Mutating a minibinder against an Acinetobacter DUF3122 protein

Target sequence: MANTSKLFIGFTASLVLYFSGINTLYAKIPDELLYQPPKNVQSTQLATLVGFQKLNALQLIKARIYLTYINDKATLNRSHDWNKVYEISPGLTDIRLVSDTPNYFTSGRLKFTAKASHHYQVKNNQADIKFNKEPLLFWVEDLDTGEVVTPKQELLGITVPSSVSFVPVIISK

Starting binder sequence: MSEEFREFFIREVKKELGPDAIIVREDEDFSIDENTLKMSMTVYSKKKLYFVQVLAKRLEDGSIEFNMSIELLAEKKE

Structure prediction before any mutation:
């Protein structure tokens, strides 16, 4: 009989649900789920990894890239933690990141092999691309050698809702 | 405004991840304008940590549209 009627506002919901391969109140979370830097290890035996912030060529668009996950452990970072430096063990390093911009989130996963005493940073090409004509790519760079140590990938994300979900207006002349 | 929508999306997260889900951390709300909600959350449920992103917009006719993503970050191994 009563179908509904309690929707004071018309909700039109688009749920984009994805799991990209799987745990707190910060004080209640088992430490085993949180990333902790290696303890009792000299910094020369570790590498570093940091996020990224750069404005576009017009200095108008701010993007922050922050790490959410390192090797099966969560960082609990927020956007303003983009510049937090992580000490990491050498070897296979599996990270997840978020690029936070005014109109969308993108997220994704990158993998690389870290070398002791090297310093790594996530980078993007946002400052170098023409708006809406070139893909936004993300990678990790070794700051000591200049080497790009991951594929450059376009990451998946969500946008502010529109009639065209993940196909933005193409600006072409 | 944003508080009502935040409470709504917390309830939506609990529908997807379970009523016992705990919101561990909310990212700072970056409002583009007064009709747009942008938030992220870290959620703990059933020994798993999830990262949740929401973007929502109020339309001129008063209706609200949103996109939500939920990503598994970590899980406690037995």
């Amino acid at each position: 009989m009563a179908n509904t009627s309690k929707l004071f506002i018309g909700f039109t919901a688009s749920l984009v649900l994805y799991f990209s391969g799987i745990n707190t109140l910060y004080a209640k979370i088992p430490d085993e789920l949180l990333y902790q830097p290696p303890k009792n290890v000299q910094s020369t035996q570790l590498a570093t990894l940091v996020g990224f912030q750069k404005l576009n060529a017009l200095q108008l668009i701010k993007a922050r890239i922050y790490l959410t996950y390192i090797n099966d452990k969560a960082t609990l970072n927020r956007s303003h933690d983009w510049n937090k430096v992580y000490e990491i063990s050498p070897g296979l390093t599996d990270i997840r990141l978020v690029s936070d911009t005014p109109n969308y989130f993108t997220s994704g996963r990158l993998k690389f092999t870290a070398k002791a005493s090297h310093h790594y940073q996530v980078k993007n090409n946002q400052a170098d691309i023409k708006f809406n004509k070139e893909p936004l790519l993300f990678w990790v760079e070794d700051l000591d050698t200049g080497e790009v140590v991951t594929p450059k990938q376009e990451l998946l994300g969500i946008t502010v809702p529109s009639s065209v979900s993940f196909v933005p207006v193409i600006i072409s002349k | 405004m944003s508080e009502e929508f935040r409470e709504f999306f917390i309830r939506e997260v609990k529908k997807e991840l379970g009523p016992d889900a705990i919101i561990v951390r909310e990212d700072e709300d970056f409002s583009i304008d007064e009709n747009t909600l942008k938030m992220s959350m870290t959620v703990y449920s059933k020994k798993k940590l999830y990262f949740v992103q929401v973007l929502a917009k109020r339309l001129e006719d008063g209706s609200i549209e949103f996109n939500m993503s939920i990503e598994l970050l970590a899980e406690k191994k037995e």

The target was a DUF3122 domain-containing protein from Acinetobacter, or possibly one domain of it, and the 78-residue minibinder met it with four strands. The middle of the site was largely hydrophobic, formed by target V98, Y104, F105, I158 and V160. Target I29, P30 and L33 offered another nonpolar patch, the target loop from L76 to S79 exposed backbone groups for hydrogen bonding, and target R96 and D100 made salt bridges with binder E71 and K38, respectively. All structures and binding effects described here were computed, not measured.

The first variant, D27F/K48N, was predicted to bind far worse than the starting design, which remained the incumbent. Binder D27 had rested against target R78 and hydrogen-bonded to the backbone of target S79, while binder K48 had no lasting contact. The variant could not be placed reliably on the target. A bulky ring unable to make that hydrogen bond seemed the likelier cause, although the mutations were not tested apart.

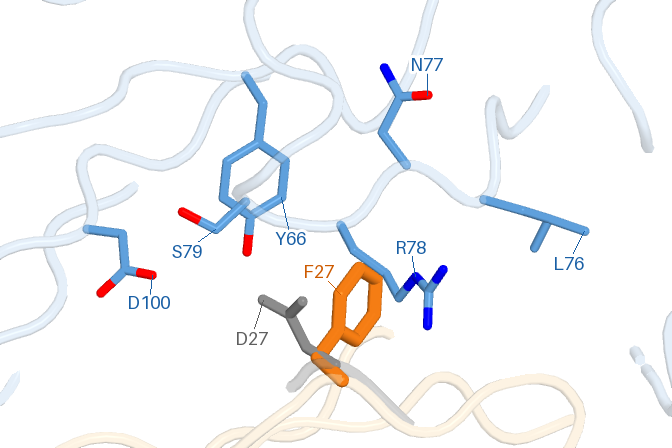
Binder D27F, overlaid on the earlier complex near target R78, S79 and D100, with the old side chain in gray, the new one in orange and target residues in blue. The close-ups each come from a single predicted structure, whose polar contacts are dashed; only those that persist from model to model count as bonds in the text.

With L49E/K57L, predicted binding was much weaker. Binder L49 had covered target I29 and L33, and binder K57 had leaned on target V160. No trustworthy arrangement of the complex emerged. Putting a carboxylate against a nonpolar patch was plausibly costly, but a share of the loss could have come from K57L.

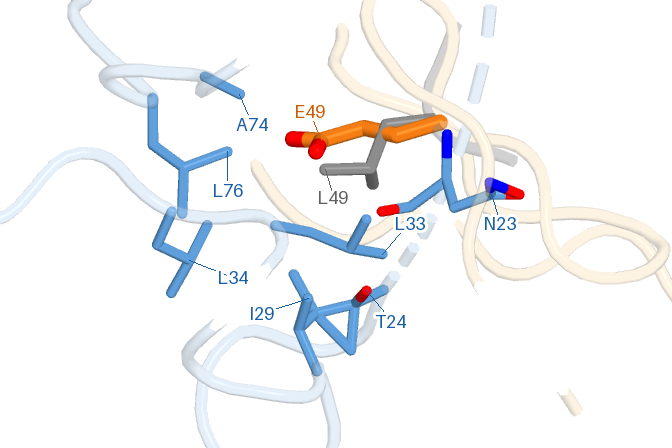
Binder L49E, overlaid on the earlier complex among target I29, L33, A74 and L76.

D27T/L55A left predicted binding about unchanged and was not kept. Binder T27 lost the hydrogen bond to target S79 and only grazed target R78, but it also removed a negative charge from beside target D100. Binder A55 still reached target I158 and V160 while giving up the leucine's contacts with Y104, F105 and T159. The binder shifted, so that its T36 replaced its K57 against target V160 and its K38 met target Y104. These adjustments may have offset the losses.

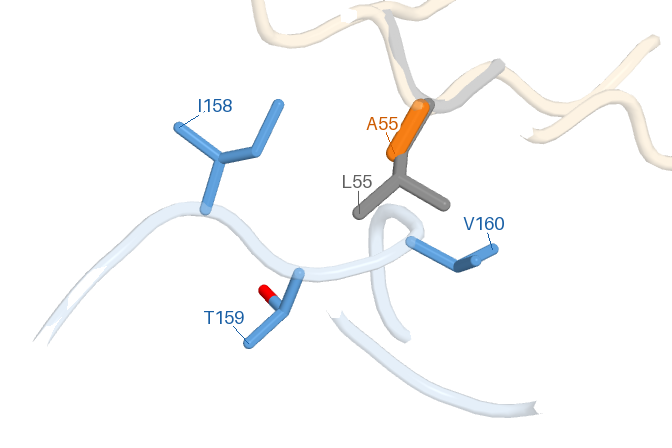
Binder L55A beside target I158, T159 and V160, with the old binder overlaid on the new complex.

Predicted affinity decreased sharply for S40Y/A74F. Both original binder residues were small, with S40 lying against target F105 and A74 against target L33. The variant had no dependable docking from which to read new contacts. One or both aromatic rings may simply have been too large for the space between the two proteins.

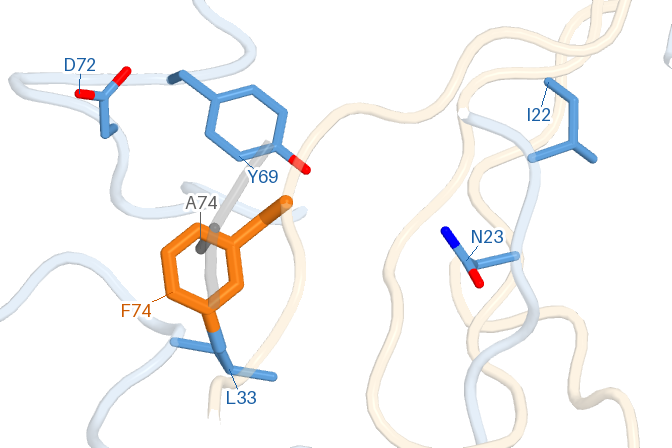
Binder A74F with target L33, Y69 and D72.

Q53L/L55I came out ahead in the prediction and became the incumbent. Binder Q53 had contacted target F105, and as the binder resettled, L53 reached target V98 as well. Binder I55 retained the leucine's partners, target Y104, F105 and I158 through V160. Replacing a polar amide with a hydrocarbon over this hydrophobic surface was a natural explanation, though the branched isoleucine could also have contributed.

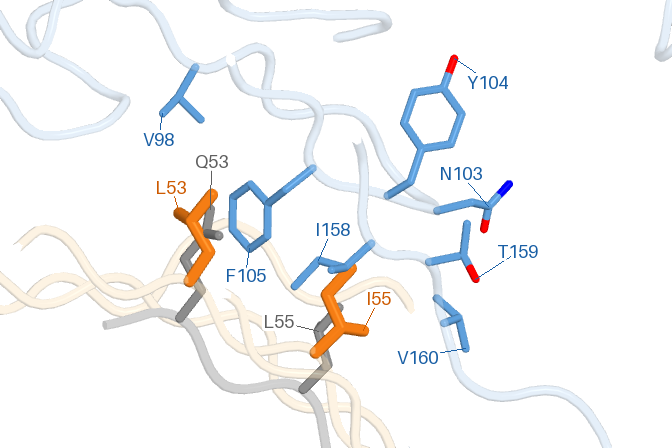
Binder Q53L and L55I with target V98, Y104, F105, I158 and V160.

The single mutation F66M reduced predicted binding. Binder F66 had only brushed target P161 and V169, and M66 made similarly faint contact with target F166. Farther away, binder F30 lost target T101 and P102, and binder I32 also parted from P102. The phenylalanine may therefore have mattered indirectly, by supporting the binder's own fold and the position of that loop.

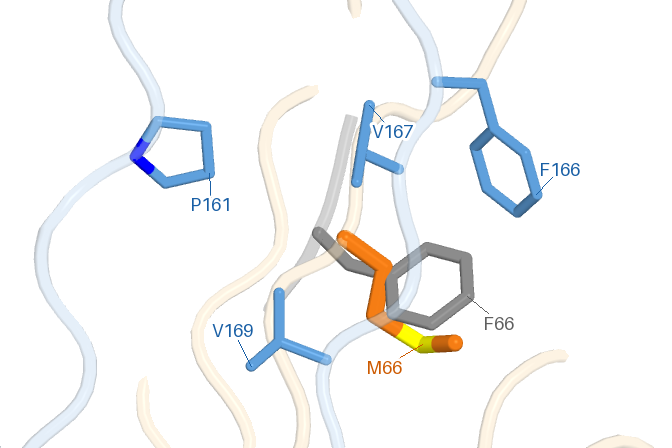
Binder F66M near target P161, F166 and V169.

N67L was predicted to bind worse than the incumbent. The amide of binder N67 had hydrogen-bonded to the backbone of target T159 while lying against target I158. Leucine kept the I158 contact but could not form the bond, and the binder moved. Extra hydrophobicity apparently did not make up for the polar contact in this setting.

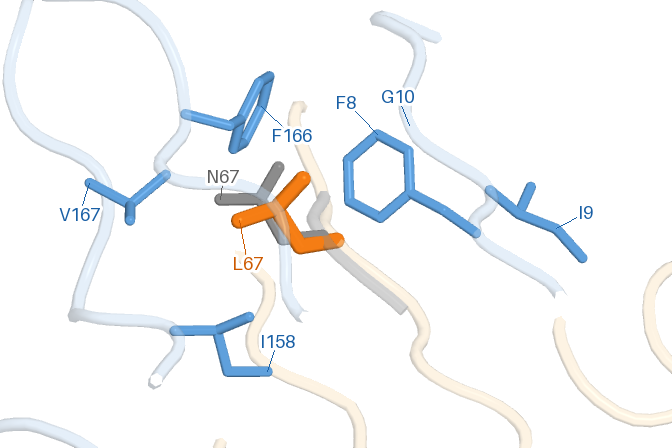
Binder N67L near target I158, F166 and V167, with the old binder overlaid on the new complex.

F30E/E65K fell far behind in the prediction. Binder F30 had lain along target D100, T101 and P102, and binder E65 against target P161. The variant's position on the target was too uncertain to interpret. A glutamate next to target D100 would be expected to repel it, which offered one explanation, but the charge reversal at binder position 65 could not be excluded.

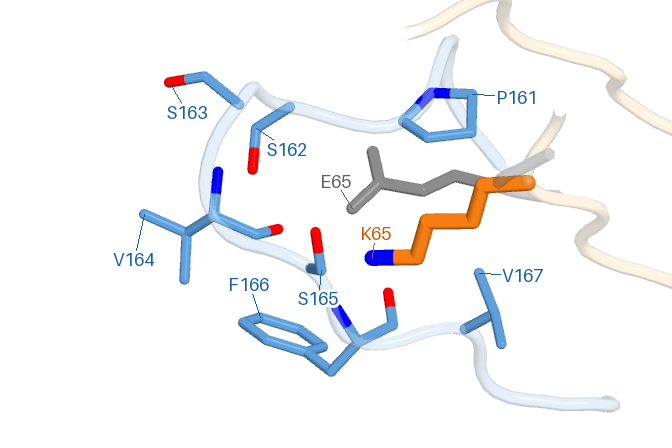
Binder E65K, overlaid on the earlier complex alongside target P161, S162 and S163.

T42Y improved predicted binding and was carried forward with Q53L/L55I. Binder T42 had touched only target L76. The tyrosine kept that contact, extended to target N77 and hydrogen-bonded to its backbone. In the accompanying shift, binder Y44 gained target I29, while binder F30 left target T101 and binder L73 left target A74. Tyrosine seemed suited to this target loop because it combined a broad ring with a polar group long enough to reach the exposed backbone.

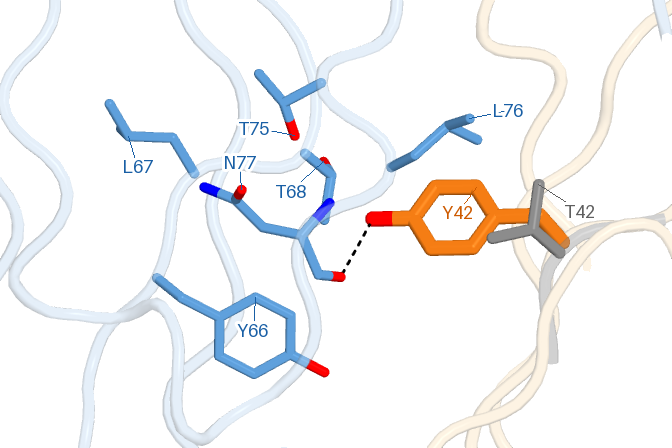
Binder T42Y with target Y66, T68, L76 and N77.

For R25Y/Y42T, predicted affinity decreased greatly. Returning binder position 42 to threonine removed the contact and hydrogen bond with target N77, and binder Y44 lost target I29. Binder Y25 kept target L76 and R78, added Y26 and N77, and ended the like-charge pairing with R78, yet it lacked the arginine's hydrogen bond to the target L76 backbone. The drop exceeded the earlier gain from T42Y, suggesting that R25Y had its own cost and that wider contact was a poor substitute for hydrogen bonds to this loop.

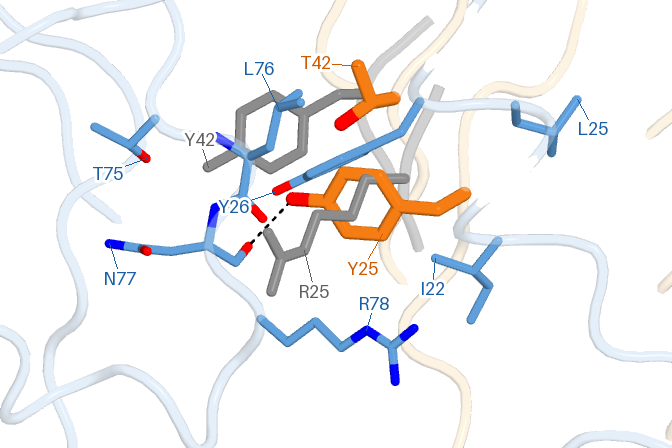
Binder R25Y and Y42T with target Y26, L76, N77 and R78.

I55N/K57R came out about level in the prediction, so the incumbent stood. Binder I55 had spanned target Y104, F105 and I158 through P161, whereas N55 contacted only F105 and hydrogen-bonded to its backbone. Binder K57 had touched target P161, but R57 found no stable partner. As the binder moved, its L53 gained target T106 and its L73 regained target A74, while its L49, F51 and N67 lost their links to target I29, Y66 and T159, respectively. The new hydrogen bond and the repositioning may have compensated for the lost hydrophobic contact.

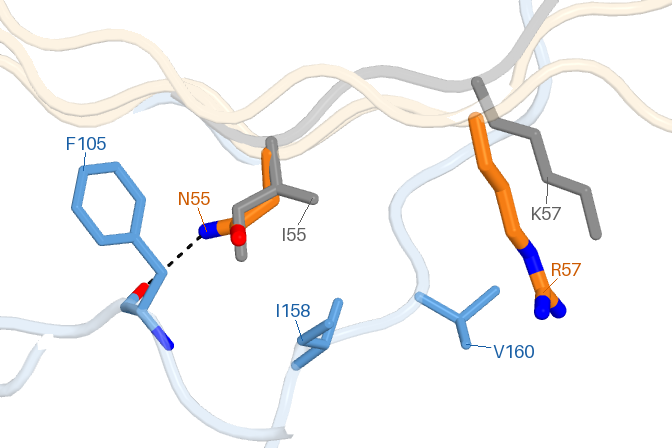
Binder I55N and K57R near target F105, I158 and V160, with the old binder overlaid on the new complex.

L49P/E71I was predicted to bind far worse. Binder L49 had contacted target I29, and binder E71 had held the salt bridge to target R96. The variant settled into no credible complex. Either mutation could have been responsible, since proline tends to disrupt a strand and isoleucine cannot pair with an arginine's charge.

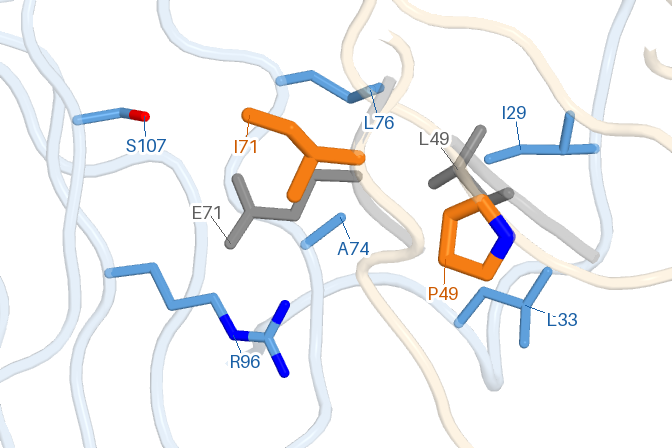
Binder L49P and E71I, overlaid on the earlier complex with target I29, L33 and R96.

Predicted binding was weaker with E71W/E75I. Binder W71 gave up target R96, instead hydrogen-bonding to target S107 and resting against S107 and S172. Binder position 75 only skimmed target L33 before and after. Binder I70 gained a backbone hydrogen bond with target I171, and binder K76 lost target E32. The new contacts were probably worth less than the salt bridge, although E75I was not assessed alone.

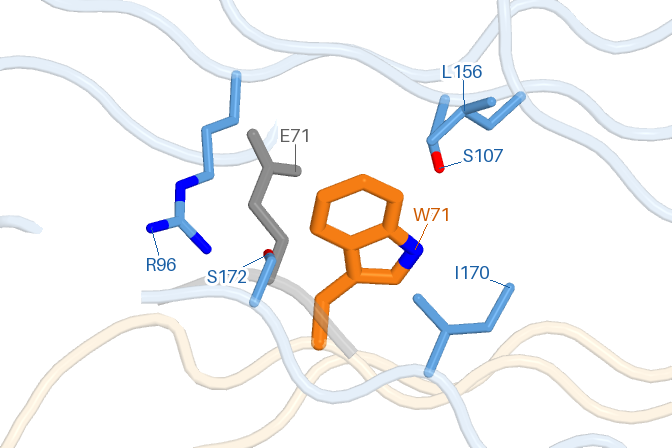
Binder E71W with target R96, S107 and S172.

F30W/S40A increased predicted affinity, and both mutations joined the incumbent. By this stage binder F30 had no persistent target contact, and neither did W30. Binder S40 had been marginally in reach of target Y66, and A40 lightly touched both Y66 and F105, while binder Y44 lost target I29. These contacts did not explain the gain. Alanine may have suited the aromatic surroundings better than a hydroxyl, or either mutation may have steadied the binder itself.

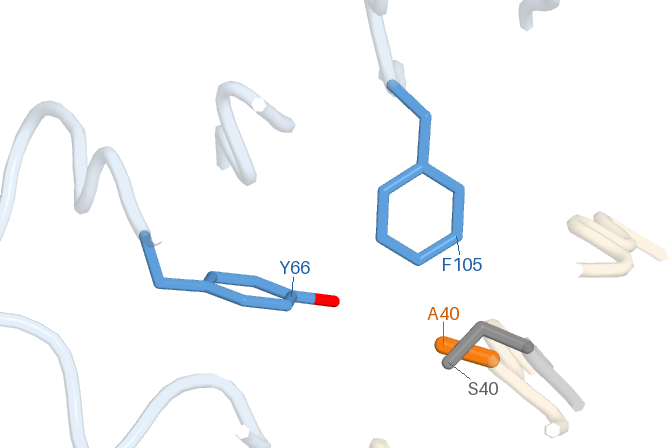
Binder S40A with target Y66 and F105.

A56L came out behind in the prediction. Binder A56 had made glancing contact with target P161, and L56 made none that lasted. So small a change at the interface explained little. Because side chains alternate sides along a strand, the leucine may have pointed away from the face carrying binder I55 and crowded the binder's core.

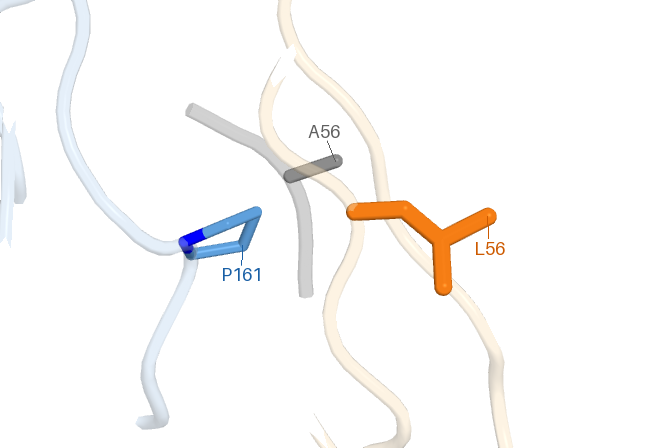
Binder A56L near target P161.

With L49F/L53V, predicted binding was greatly reduced. Binder L49 had sat loosely among target I29, L33, A74 and L76, and binder L53 had bridged target V98 and F105. No reliable binding geometry was found. Phenylalanine may have been too bulky for the first site, or valine too short for the second.

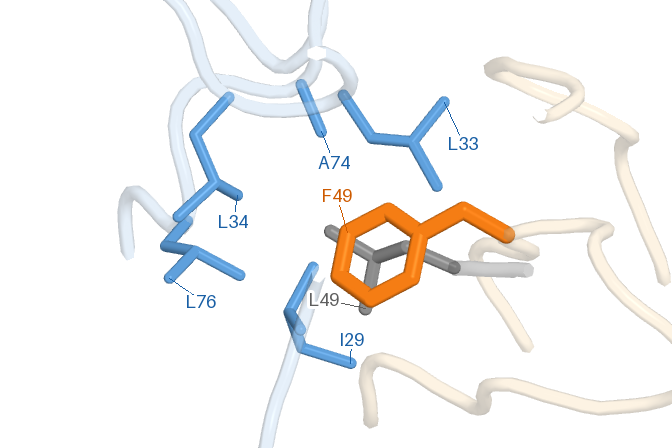
Binder L49F among target I29, L33, A74 and L76.

F51N/E65M made no clear difference to predicted binding and was not adopted. Binder F51 had covered target Y66, T68 and V98, whereas N51 scarcely reached T68 and V98. Binder M65 kept the glutamate's contact with target P161 and exchanged S163 for S162 and F166. Binder K38 also gained a hydrogen bond to the target Y104 backbone, binder Y44 met target I29, and binder L73 met target T68. Losses and gains may have cancelled, so neither mutation could be called neutral by itself.

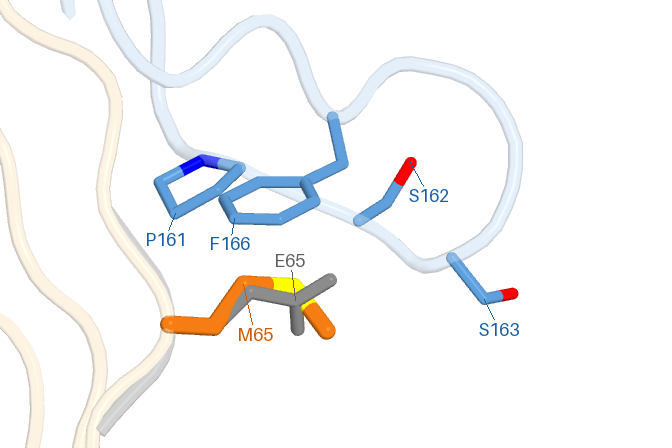
Binder E65M beside target P161, S162, S163 and F166, with the old binder overlaid on the new complex.

The best design overall was the last incumbent, F30W/S40A/T42Y/Q53L/L55I, which was predicted to bind far better than the starting design and had a confidently modelled interface.

Final binder sequence: MSEEFREFFIREVKKELGPDAIIVREDEDWSIDENTLKMAMYVYSKKKLYFVLVIAKRLEDGSIEFNMSIELLAEKKE

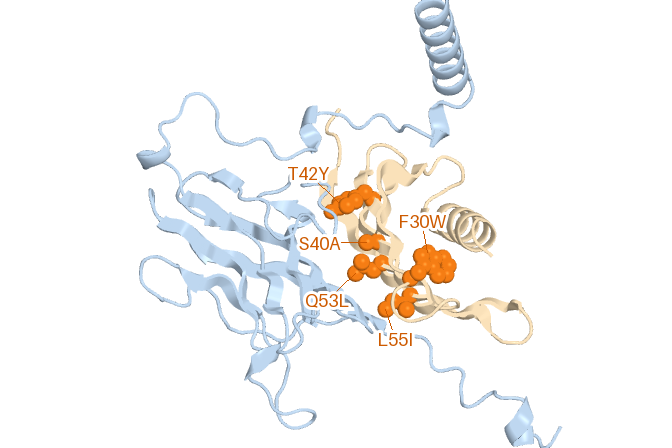
The whole final complex, with the target in pale blue, the binder in pale orange and the side chains that differ from the start as orange spheres.

Taken together, the predictions favored a binder sheet with a hydrophobic middle and specific polar contacts around it. In the middle, binder F51, L53 and I55 covered target Y66, V98, F105 and I158 through V160, with a small alanine at binder position 40. Positions 51 and 55 accepted asparagine in paired mutations, though without benefit. Around the edge, the clearest preference was for tyrosine at binder position 42, reaching the backbone of target N77, the only gain traced to a single mutation. The predictions also favored keeping binder R25 and N67 for hydrogen bonds to the backbone of target L76 and T159, and an acidic residue at binder position 71 for target R96. Binder K38 kept its salt bridge to target D100 but was never varied, and binder W30 had no evident interface role.

The predictions argued against the binder mutations N67L, F66M and A56L, each unfavorable alone, the last two at positions that hardly met the target. With less certainty, because the mutations came in pairs, they also argued against aromatic bulk at binder positions 27, 40 and 74, an acid at binder position 30 near target D100, a shorter side chain at binder position 53, and replacing binder L49 with a charge, a proline or a ring.